Interface swaps in an antibody Fv against a bacterial DUF4864 domain-containing protein

Target, the DUF4864 domain-containing protein: MTCTPLPTTTASTGVKCRSAVALFVALGFTAAPVAMPTDAHAAREAHIEAEQKAASVAHHDLVAIQQVIREQMAAFSADDAQAAFKYATPMVQKRFGNADKFFAMVKTGYAPLYRARMVSFHLAKPDRGNEDAIIQSVIIQGPTGLLVNALYRMVRMDGGEWRIAGCVLRQSEEMAL

Starting Fv, numbered sequentially along each chain: VH: QVQLVQSGAEVKKPGSSVKVSCKASGGTLRDIDISWVRQAPGQGLEWMGWIDPFFNLENYAQKFQGRVIITADESSNTAYMELNSLKSEDTAVYYCAKMMNGPGGLWLKLEDPALDIWGQGTMVTVSS VL: DIVLTQTPLSLPVSLGDQASISCRSSQSVLDFNGINVLHWYLQKPGQSPKLLIYKASNRFSGVPDRFSGSGSGTDFTLKISRVEAEDLGVYFCSQSLSSGSHTFGAGTKLELK

In silico complex, binder last:
Amino acid sequence: MTCTPLPTTTASTGVKCRSAVALFVALGFTAAPVAMPTDAHAAREAHIEAEQKAASVAHHDLVAIQQVIREQMAAFSADDAQAAFKYATPMVQKRFGNADKFFAMVKTGYAPLYRARMVSFHLAKPDRGNEDAIIQSVIIQGPTGLLVNALYRMVRMDGGEWRIAGCVLRQSEEMAL
Amino acid sequence: QVQLVQSGAEVKKPGSSVKVSCKASGGTLRDIDISWVRQAPGQGLEWMGWIDPFFNLENYAQKFQGRVIITADESSNTAYMELNSLKSEDTAVYYCAKMMNGPGGLWLKLEDPALDIWGQGTMVTVSS
Amino acid sequence: DIVLTQTPLSLPVSLGDQASISCRSSQSVLDFNGINVLHWYLQKPGQSPKLLIYKASNRFSGVPDRFSGSGSGTDFTLKISRVEAEDLGVYFCSQSLSSGSHTFGAGTKLELK
Repeated sequence: MTCTPLPTTTASTGVKCRSAVALFVALGFTAAPVAMPTDAHAAREAHIEAEQKAASVAHHDLVAIQQVIREQMAAFSADDAQAAFKYATPMVQKRFGNADKFFAMVKTGYAPLYRARMVSFHLAKPDRGNEDAIIQSVIIQGPTGLLVNALYRMVRMDGGEWRIAGCVLRQSEEMAL
Repeated sequence: QVQLVQSGAEVKKPGSSVKVSCKASGGTLRDIDISWVRQAPGQGLEWMGWIDPFFNLENYAQKFQGRVIITADESSNTAYMELNSLKSEDTAVYYCAKMMNGPGGLWLKLEDPALDIWGQGTMVTVSS
Repeated sequence: DIVLTQTPLSLPVSLGDQASISCRSSQSVLDFNGINVLHWYLQKPGQSPKLLIYKASNRFSGVPDRFSGSGSGTDFTLKISRVEAEDLGVYFCSQSLSSGSHTFGAGTKLELK
């Protein structure tokens, strides 16, 4: 067994005896570099926390906004036009006139919203400092597997509930994977 | 009936900046997506970027990323395009143009429509 | 970026002729709804471009019916059934399929013989 001239701090030299799992330590194979993955993980967590604080959106508002979007998506999947329509602002409701017209347009013109496979919430920010108007970024996987980017403009109503004032879909610069 | 009226011609020195205005009438800028397109003398058209004031979103062509800033001022109903670090190659007519509305109107939009209403253009000349 | 290749680059005509301009894209311009995101513009000398045809075949408001667009995917054609003097100028095709990657063809100059 020839493992022994291994006092080097670089444990990654490919002599496989160490990767024996002595790096049981499941082990990216070097204590210092293992600390580096730990350090990189900690740095990533700190960066995420700072980014979230800089977003300027209260956590309870994020929860409420994201719940509204999820419930509308569920209503689309259930073919419940009236339920989906109630999450739109009164201005959007007036422009479409009725729920069936709204839902028909969604199914034909905005297909990724209809029976989406996955919804992933990303950055949300106040519109130019207005805490009652939040832009919520979302990645949606449509029923065919295609990924699209969506932006929802969310508006707080006088009663405190959030409603959808608008939605734009953009094809990802990276094609659906 | 939207109309777009741009600011007048400008002569600039290399290394300086230009800010071209695009005033909308017959519509509210918040509901109007604006693209900027330029045309060097005797050349074709080159897209620079767009702004969507409703979603407070902008996007820039890769070539101009870092040099162009597109903004909208809803109180004056005016969009702006600022191009920094000017070079002689930036001599062109600069156009603002309105993007067509999608089938969802102003509230459910598809990205990537045609440019249906164009400003008159602004000649920017960059010379020593 | 999607490259649009127009042919011909110059198209001399007599008034009353039929004219045909080709635009070929380097990749399909179909969007996620199956719509061809390919448009046609006319620029007369000293003027801004004006929209003629959007989404391959739809005439914009006020465009005479002598203009027609056709094609799908990568190959598109603009036709003018009877050229009039006001039709002279440079024709551009354009695609806007991908955000941040709008492109134009080099143009086709329609001019009198």

All structures and binding changes are predictions from a computational model, not measurements.

1. VH Phe55Thr/Asn56Leu is predicted to be deleterious relative to the starting Fv, which remains the baseline. In CDR-H2, VH Phe55 lies across target strand residues including Ile135, Leu151 and Val168, while VH Asn56 rests against target Arg128. The mutant cannot be placed reliably, perhaps because threonine is too small to cover this largely apolar patch.

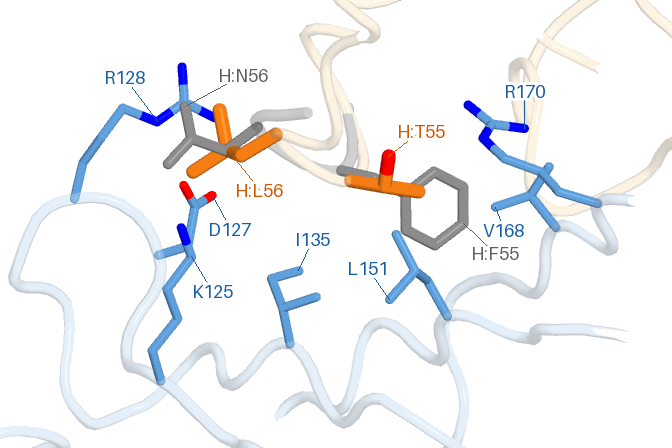
VH Phe55Thr/Asn56Leu overlaid on the baseline pose near target Arg128, Ile135, Leu151 and Val168, with old side chains gray, new ones orange and target residues blue. Here and below, any dashes link polar atoms that lie close in one sampled model; the text counts only contacts that most of the models share.

2. VH Leu108Ile/Glu111Ser/Asp112Gln leaves predicted binding essentially unchanged and is not kept. In CDR-H3, VH Ile108 preserves leucine's packing against target Phe96, Met105 and Tyr110 but loses the backbone hydrogen bond to Tyr110. VH Ser111 gives up target Arg170, and VH 112 makes no lasting contact either way. A new hydrogen bond from VL Ser98 to target Glu173 may offset the losses.

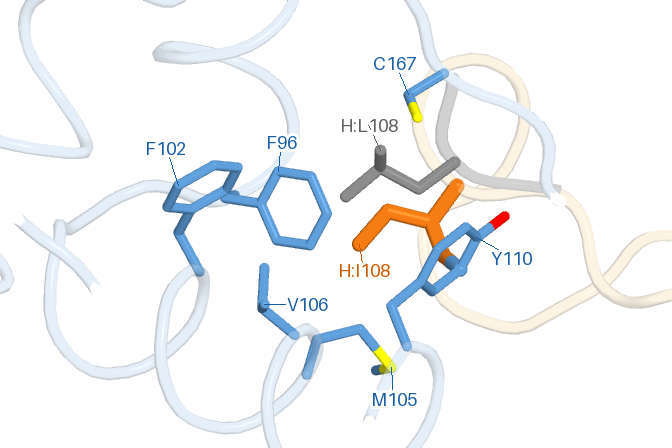
VH Leu108Ile beside target Phe96, Met105 and Tyr110.

3. VH Arg30Glu/Leu108Asn is predicted to be neutral, so the baseline stands. The CDR-H1 swap removes a salt bridge with target Asp127, but also takes a positive charge away from target Arg128 and Arg153, and these effects may cancel. VH Asn108 loses target Phe96 while holding on to Met105 and Tyr110.

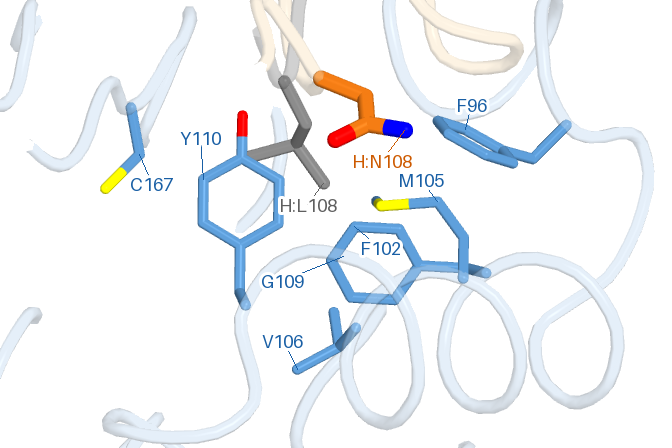
VH Leu108Asn beside target Phe96, Met105 and Tyr110.

4. VH Leu108Ile/Lys109Val is predicted to destabilize the complex and is dropped. The Fv shifts, and VH Ile108 trades target Phe96 and Met105 for Val168. VH Val109 only grazes target Gly109 and Tyr110, whereas lysine touched Val168 and bonded to Tyr110 through its backbone. Adjacent β-branched residues may constrain this loop conformation, since isoleucine was tolerated in mutant 2.

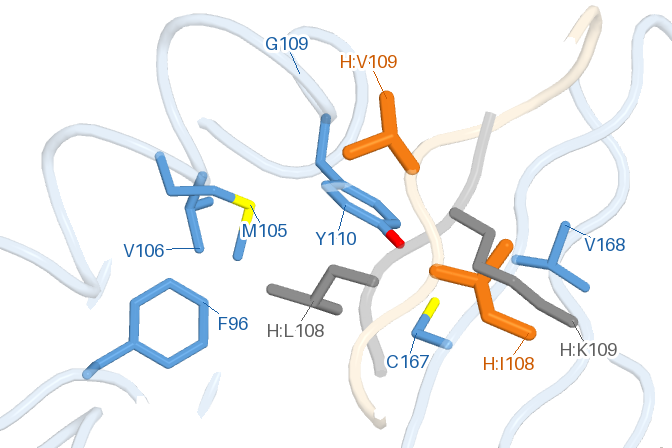
VH Leu108Ile/Lys109Val near target Gly109, Tyr110 and Val168.

5. VH Asp52Leu/Leu106Phe/Trp107Phe improves predicted binding and becomes the baseline. VH Leu52 exchanges a salt bridge with target Arg170 for packing on Val168. VH Phe106 lies against target Met91 and Arg95, where leucine only brushed Arg95. VH Phe107 loses tryptophan's backbone pairing with target Cys167 but settles among Val92, Phe102, Met105, Tyr110, Ile164 and Cys167. Better filling of this hydrophobic pocket is a plausible cause, although no swap is tested alone.

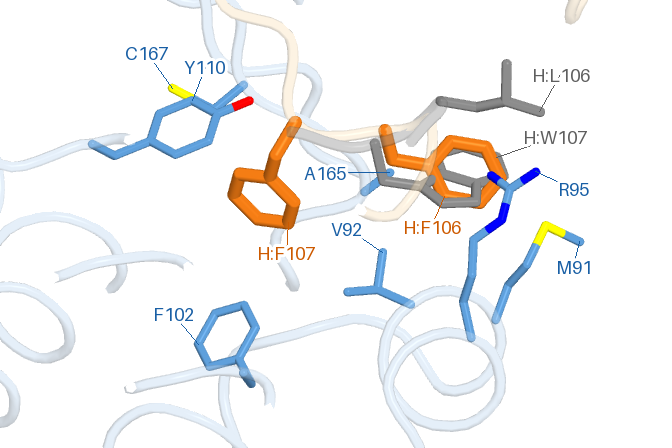
VH Leu106Phe/Trp107Phe among target Met91, Val92, Arg95, Phe102 and Tyr110.

6. VH Asn56Gly/Pro103Phe is predicted to be beneficial and is carried forward. Proline at VH 103 reached only target Met105, whereas phenylalanine also meets Phe96, extending the apolar cover over the target helices. VH Gly56 largely withdraws from target Arg128, which gains a hydrogen bond to the VH Phe54 backbone. Either the added packing or a more flexible CDR-H2 could contribute.

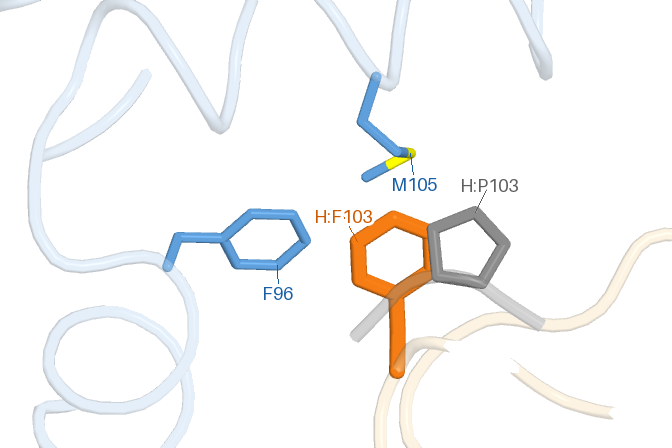
VH Pro103Phe beside target Phe96 and Met105.

7. With VH Arg30Ile/VL Ser98Tyr, predicted binding is reduced, and mutant 6 remains the baseline. VH Arg30 by now only skims target Met91, and isoleucine finds no stable partner. In CDR-L3, VL Tyr98 adds packing against target Glu173 that serine lacked. These contacts do not explain the decline.

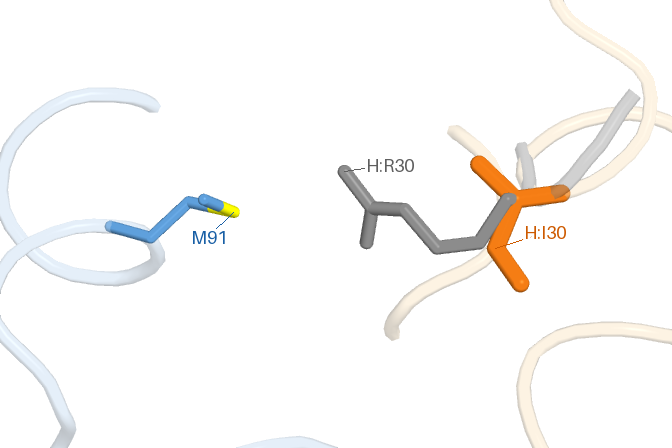
VH Arg30Ile near target Met91.

8. VH Phe103Ser/Leu108Asp is predicted to be strongly deleterious and is discarded. VH Ser103 abandons target Phe96 and Met105. In the baseline, VH Leu108 pairs backbone to backbone with target Cys167 and Leu169. Aspartate loses this pairing, as do VH Phe106 with Cys167 and VH Leu110 with Leu169. Removing a ring and placing a charge beside apolar residues probably loosens CDR-H3 from the target strand.

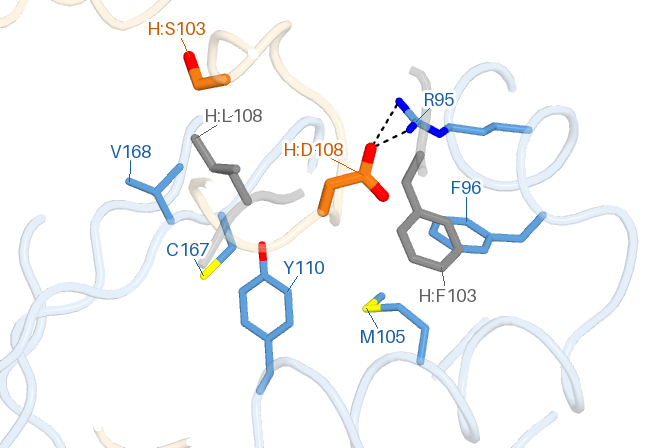
VH Phe103Ser/Leu108Asp near target Phe96, Met105, Tyr110 and Cys167.

9. For VH Glu111Ser/VL Ser99Asn, the predicted effect is neutral, and the baseline is unchanged. VH Ser111 loses glutamate's packing on target Arg170 and Gln171 and its hydrogen bond to the Gln171 backbone. VL Asn99 touches target Arg170 just as serine did. Together with mutant 2, this suggests that the glutamate contributes little.

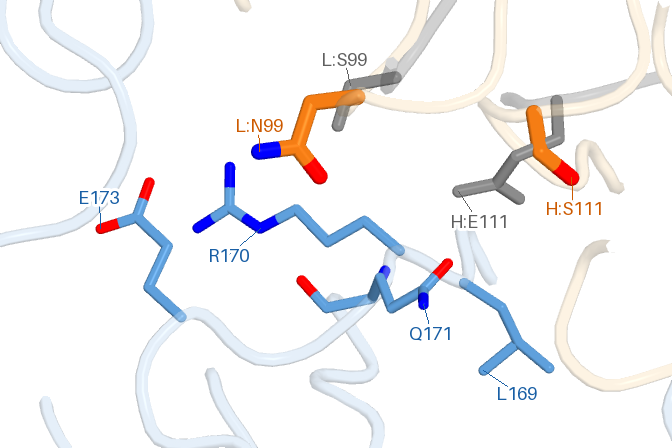
VH Glu111Ser/VL Ser99Asn near target Arg170 and Gln171.

10. VH Pro53Ala/Leu108Val/Leu110Gln is predicted to destabilize the complex severely and is not retained. The Fv moves, and VH Ala53 lacks proline's backbone hydrogen bond to target Arg128. VH Val108 and Gln110 no longer pair with the target strand at Cys167 and Leu169, and glutamine also forfeits leucine's packing on target Val168 and Arg170. As in mutant 8, detachment from this strand is a likely cause.

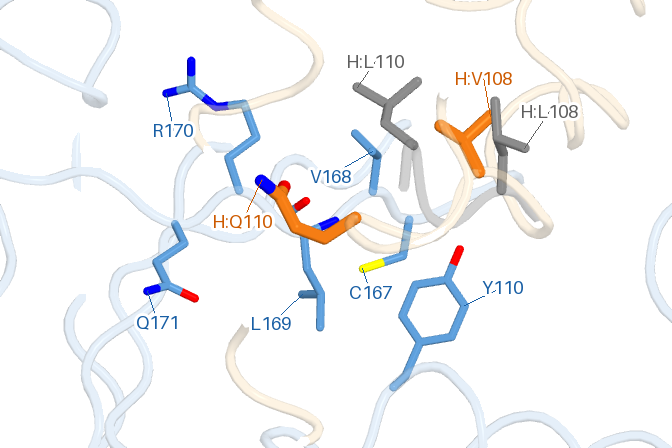
VH Leu108Val/Leu110Gln along target Cys167, Val168, Leu169 and Arg170.

11. VH Phe55His/Gly104Asp/Phe106Leu sharply reduces predicted binding, so the baseline holds. No dependable pose emerges. The swaps remove the VH Phe55 ring from target Arg153 and Gly166 to Val168, and the VH Phe106 ring from target Met91, Val92 and Arg95. Aspartate at VH 104 could attract nearby target Arg95, but may not accommodate glycine's backbone geometry. The three effects cannot be separated.

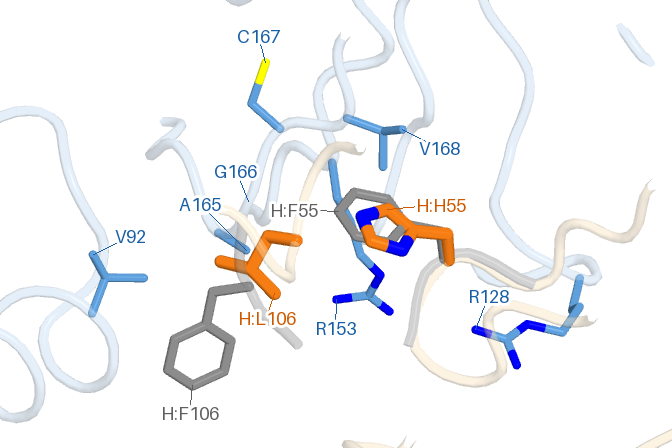
VH Phe55His/Phe106Leu overlaid on the baseline pose near target Val92, Arg153 and Val168.

12. VH Lys109Val/VL Ile35Val is predicted to stabilize the complex and becomes the baseline. VH Val109 packs against target Tyr110, which lysine now scarcely reaches. VL 35 has no lasting target contact before or after, though nearby VL Phe32 gains packing on target Leu169 and Arg170. A compact apolar side chain appears to suit the tyrosine ring. The contrast with mutant 4 may reflect the remodelled CDR-H3, the leucine retained at VH 108, or the VL swap.

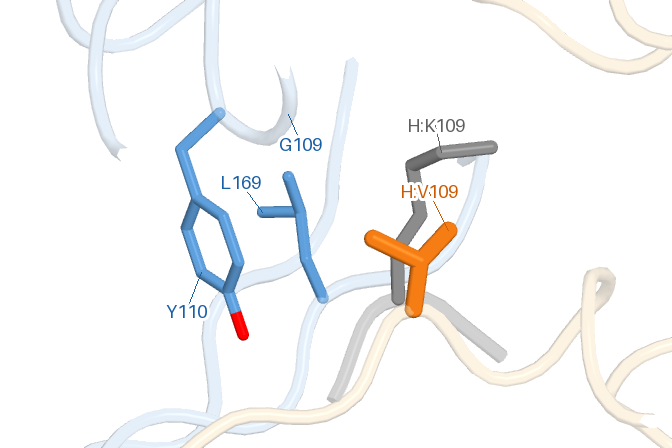
VH Lys109Val beside target Gly109, Tyr110 and Leu169.

13. Under VH Asp31Leu/Leu110Met, predicted binding falls steeply, and mutant 12 stays the baseline. The complex cannot be modelled with confidence. VH Asp31 only brushes target Arg95, while VH Leu110 packs on target Val168 and Arg170 and pairs with the Leu169 backbone. Flexible methionine may fit this strand less well, or the lost negative charge may matter more than its faint contact implies.

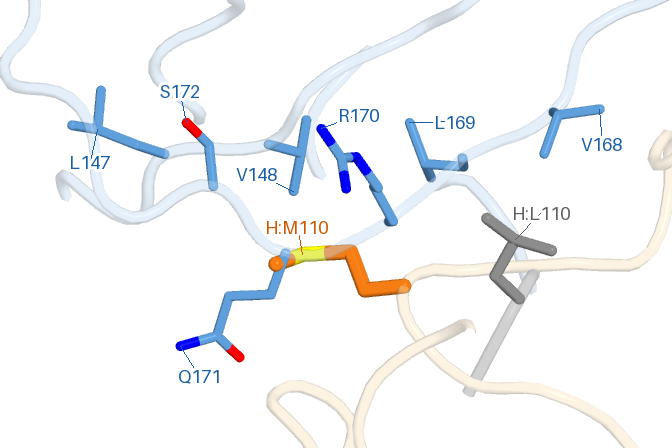
VH Leu110Met overlaid on the baseline pose near target Val168, Leu169 and Arg170.

14. VH Asp31Leu/Gly56Arg/Phe107Trp is predicted to be highly deleterious and is set aside. VH Leu31 makes no steady contact. Unlike glycine, VH Arg56 forms a salt bridge with target Asp127, but it also approaches the like charge of Arg128. VH Trp107 keeps most pocket contacts and adds target Ile164, yet both it and VH Phe106 lose target Val92 as the pose changes. The larger ring may disturb the fit, although Asp31Leu, shared with mutant 13, is also suspect.

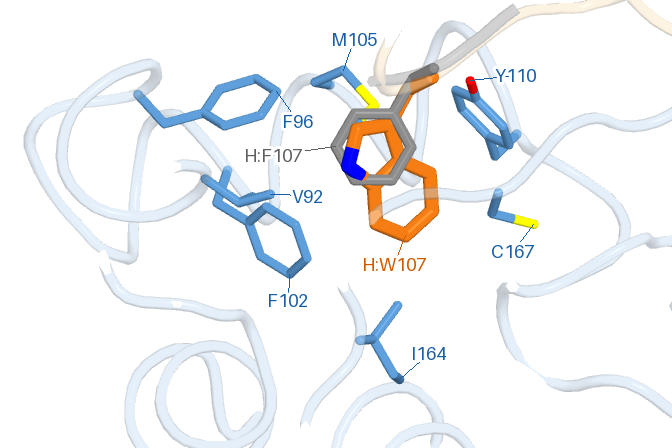
VH Phe107Trp among target Val92, Phe96, Phe102, Met105 and Tyr110.

15. VH Phe107Tyr/Leu108Asp is predicted to destabilize the complex greatly and is not adopted. The Fv is displaced, and VH Tyr107 retains only target Val92 from the pocket. VH Asp108 loses the pairing with target Cys167 and Leu169, and VH Phe103 leaves target Phe96 and Met105. The added hydroxyl may be hard to bury, but aspartate at VH 108 also accompanied a large decline in mutant 8.

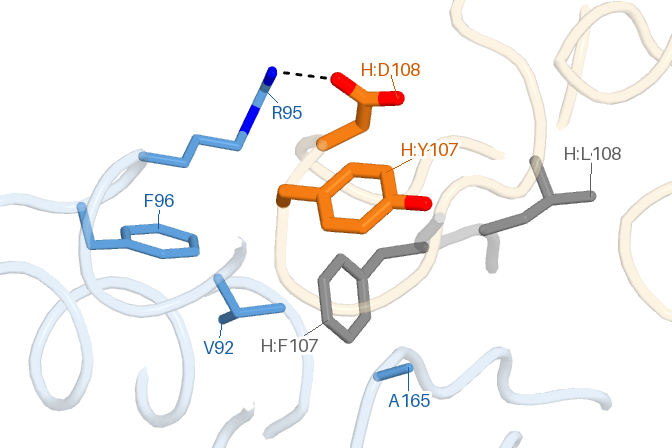
VH Phe107Tyr/Leu108Asp near target Val92, Arg95 and Phe96, with the baseline Fv overlaid on the new pose.

Mutant 12 is the best design overall, with a confidently modelled interface and far better predicted binding than the start. It carries VH Asp52Leu/Asn56Gly/Pro103Phe/Leu106Phe/Trp107Phe/Lys109Val and VL Ile35Val.

Final Fv: VH: QVQLVQSGAEVKKPGSSVKVSCKASGGTLRDIDISWVRQAPGQGLEWMGWILPFFGLENYAQKFQGRVIITADESSNTAYMELNSLKSEDTAVYYCAKMMNGFGGFFLVLEDPALDIWGQGTMVTVSS VL: DIVLTQTPLSLPVSLGDQASISCRSSQSVLDFNGVNVLHWYLQKPGQSPKLLIYKASNRFSGVPDRFSGSGSGTDFTLKISRVEAEDLGVYFCSQSLSSGSHTFGAGTKLELK

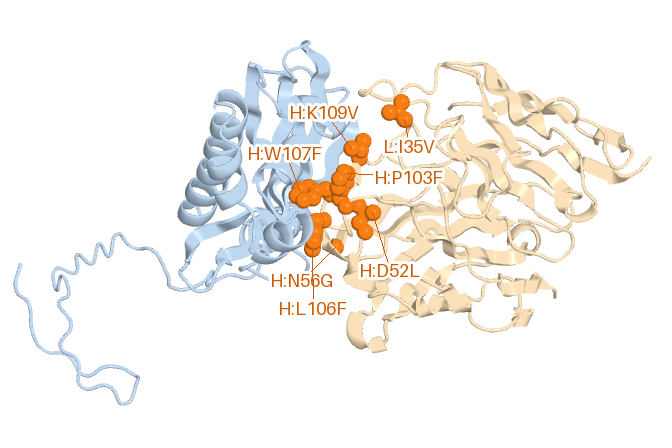
The final complex, with the target pale blue, the Fv pale orange and side chains that differ from the start as orange spheres.

For this target, the predictions favor a hydrophobic CDR-H3 that covers the helices while pairing with the neighbouring strand. Phenylalanines at VH 103, 106 and 107 cover target Met91, Val92, Phe96, Phe102, Met105 and Tyr110, with a compact valine at VH 109 against Tyr110. The backbones of VH Phe106, Leu108 and Leu110 bond to target Cys167 and Leu169, and leucine is favored at VH 108 and 110 once this pairing is present. On the strands, apolar VH Leu52 and aromatic VH Phe54 and Phe55 cover target Arg153, Ala165 and Val168, while VL Phe32 spans target Pro112, Leu146 and Leu169. VH 111 and VL 99 tolerate small polar replacements.

Because every mutant combines swaps, individual preferences remain inferences. With that limit, the predictions argue against smaller or polar residues at VH 55 and 103, tryptophan or tyrosine at VH 107, aspartate or valine at VH 108, and replacing VH Leu110 or Asp31. Above all, they favor keeping the pocket filled and the backbone pairing intact.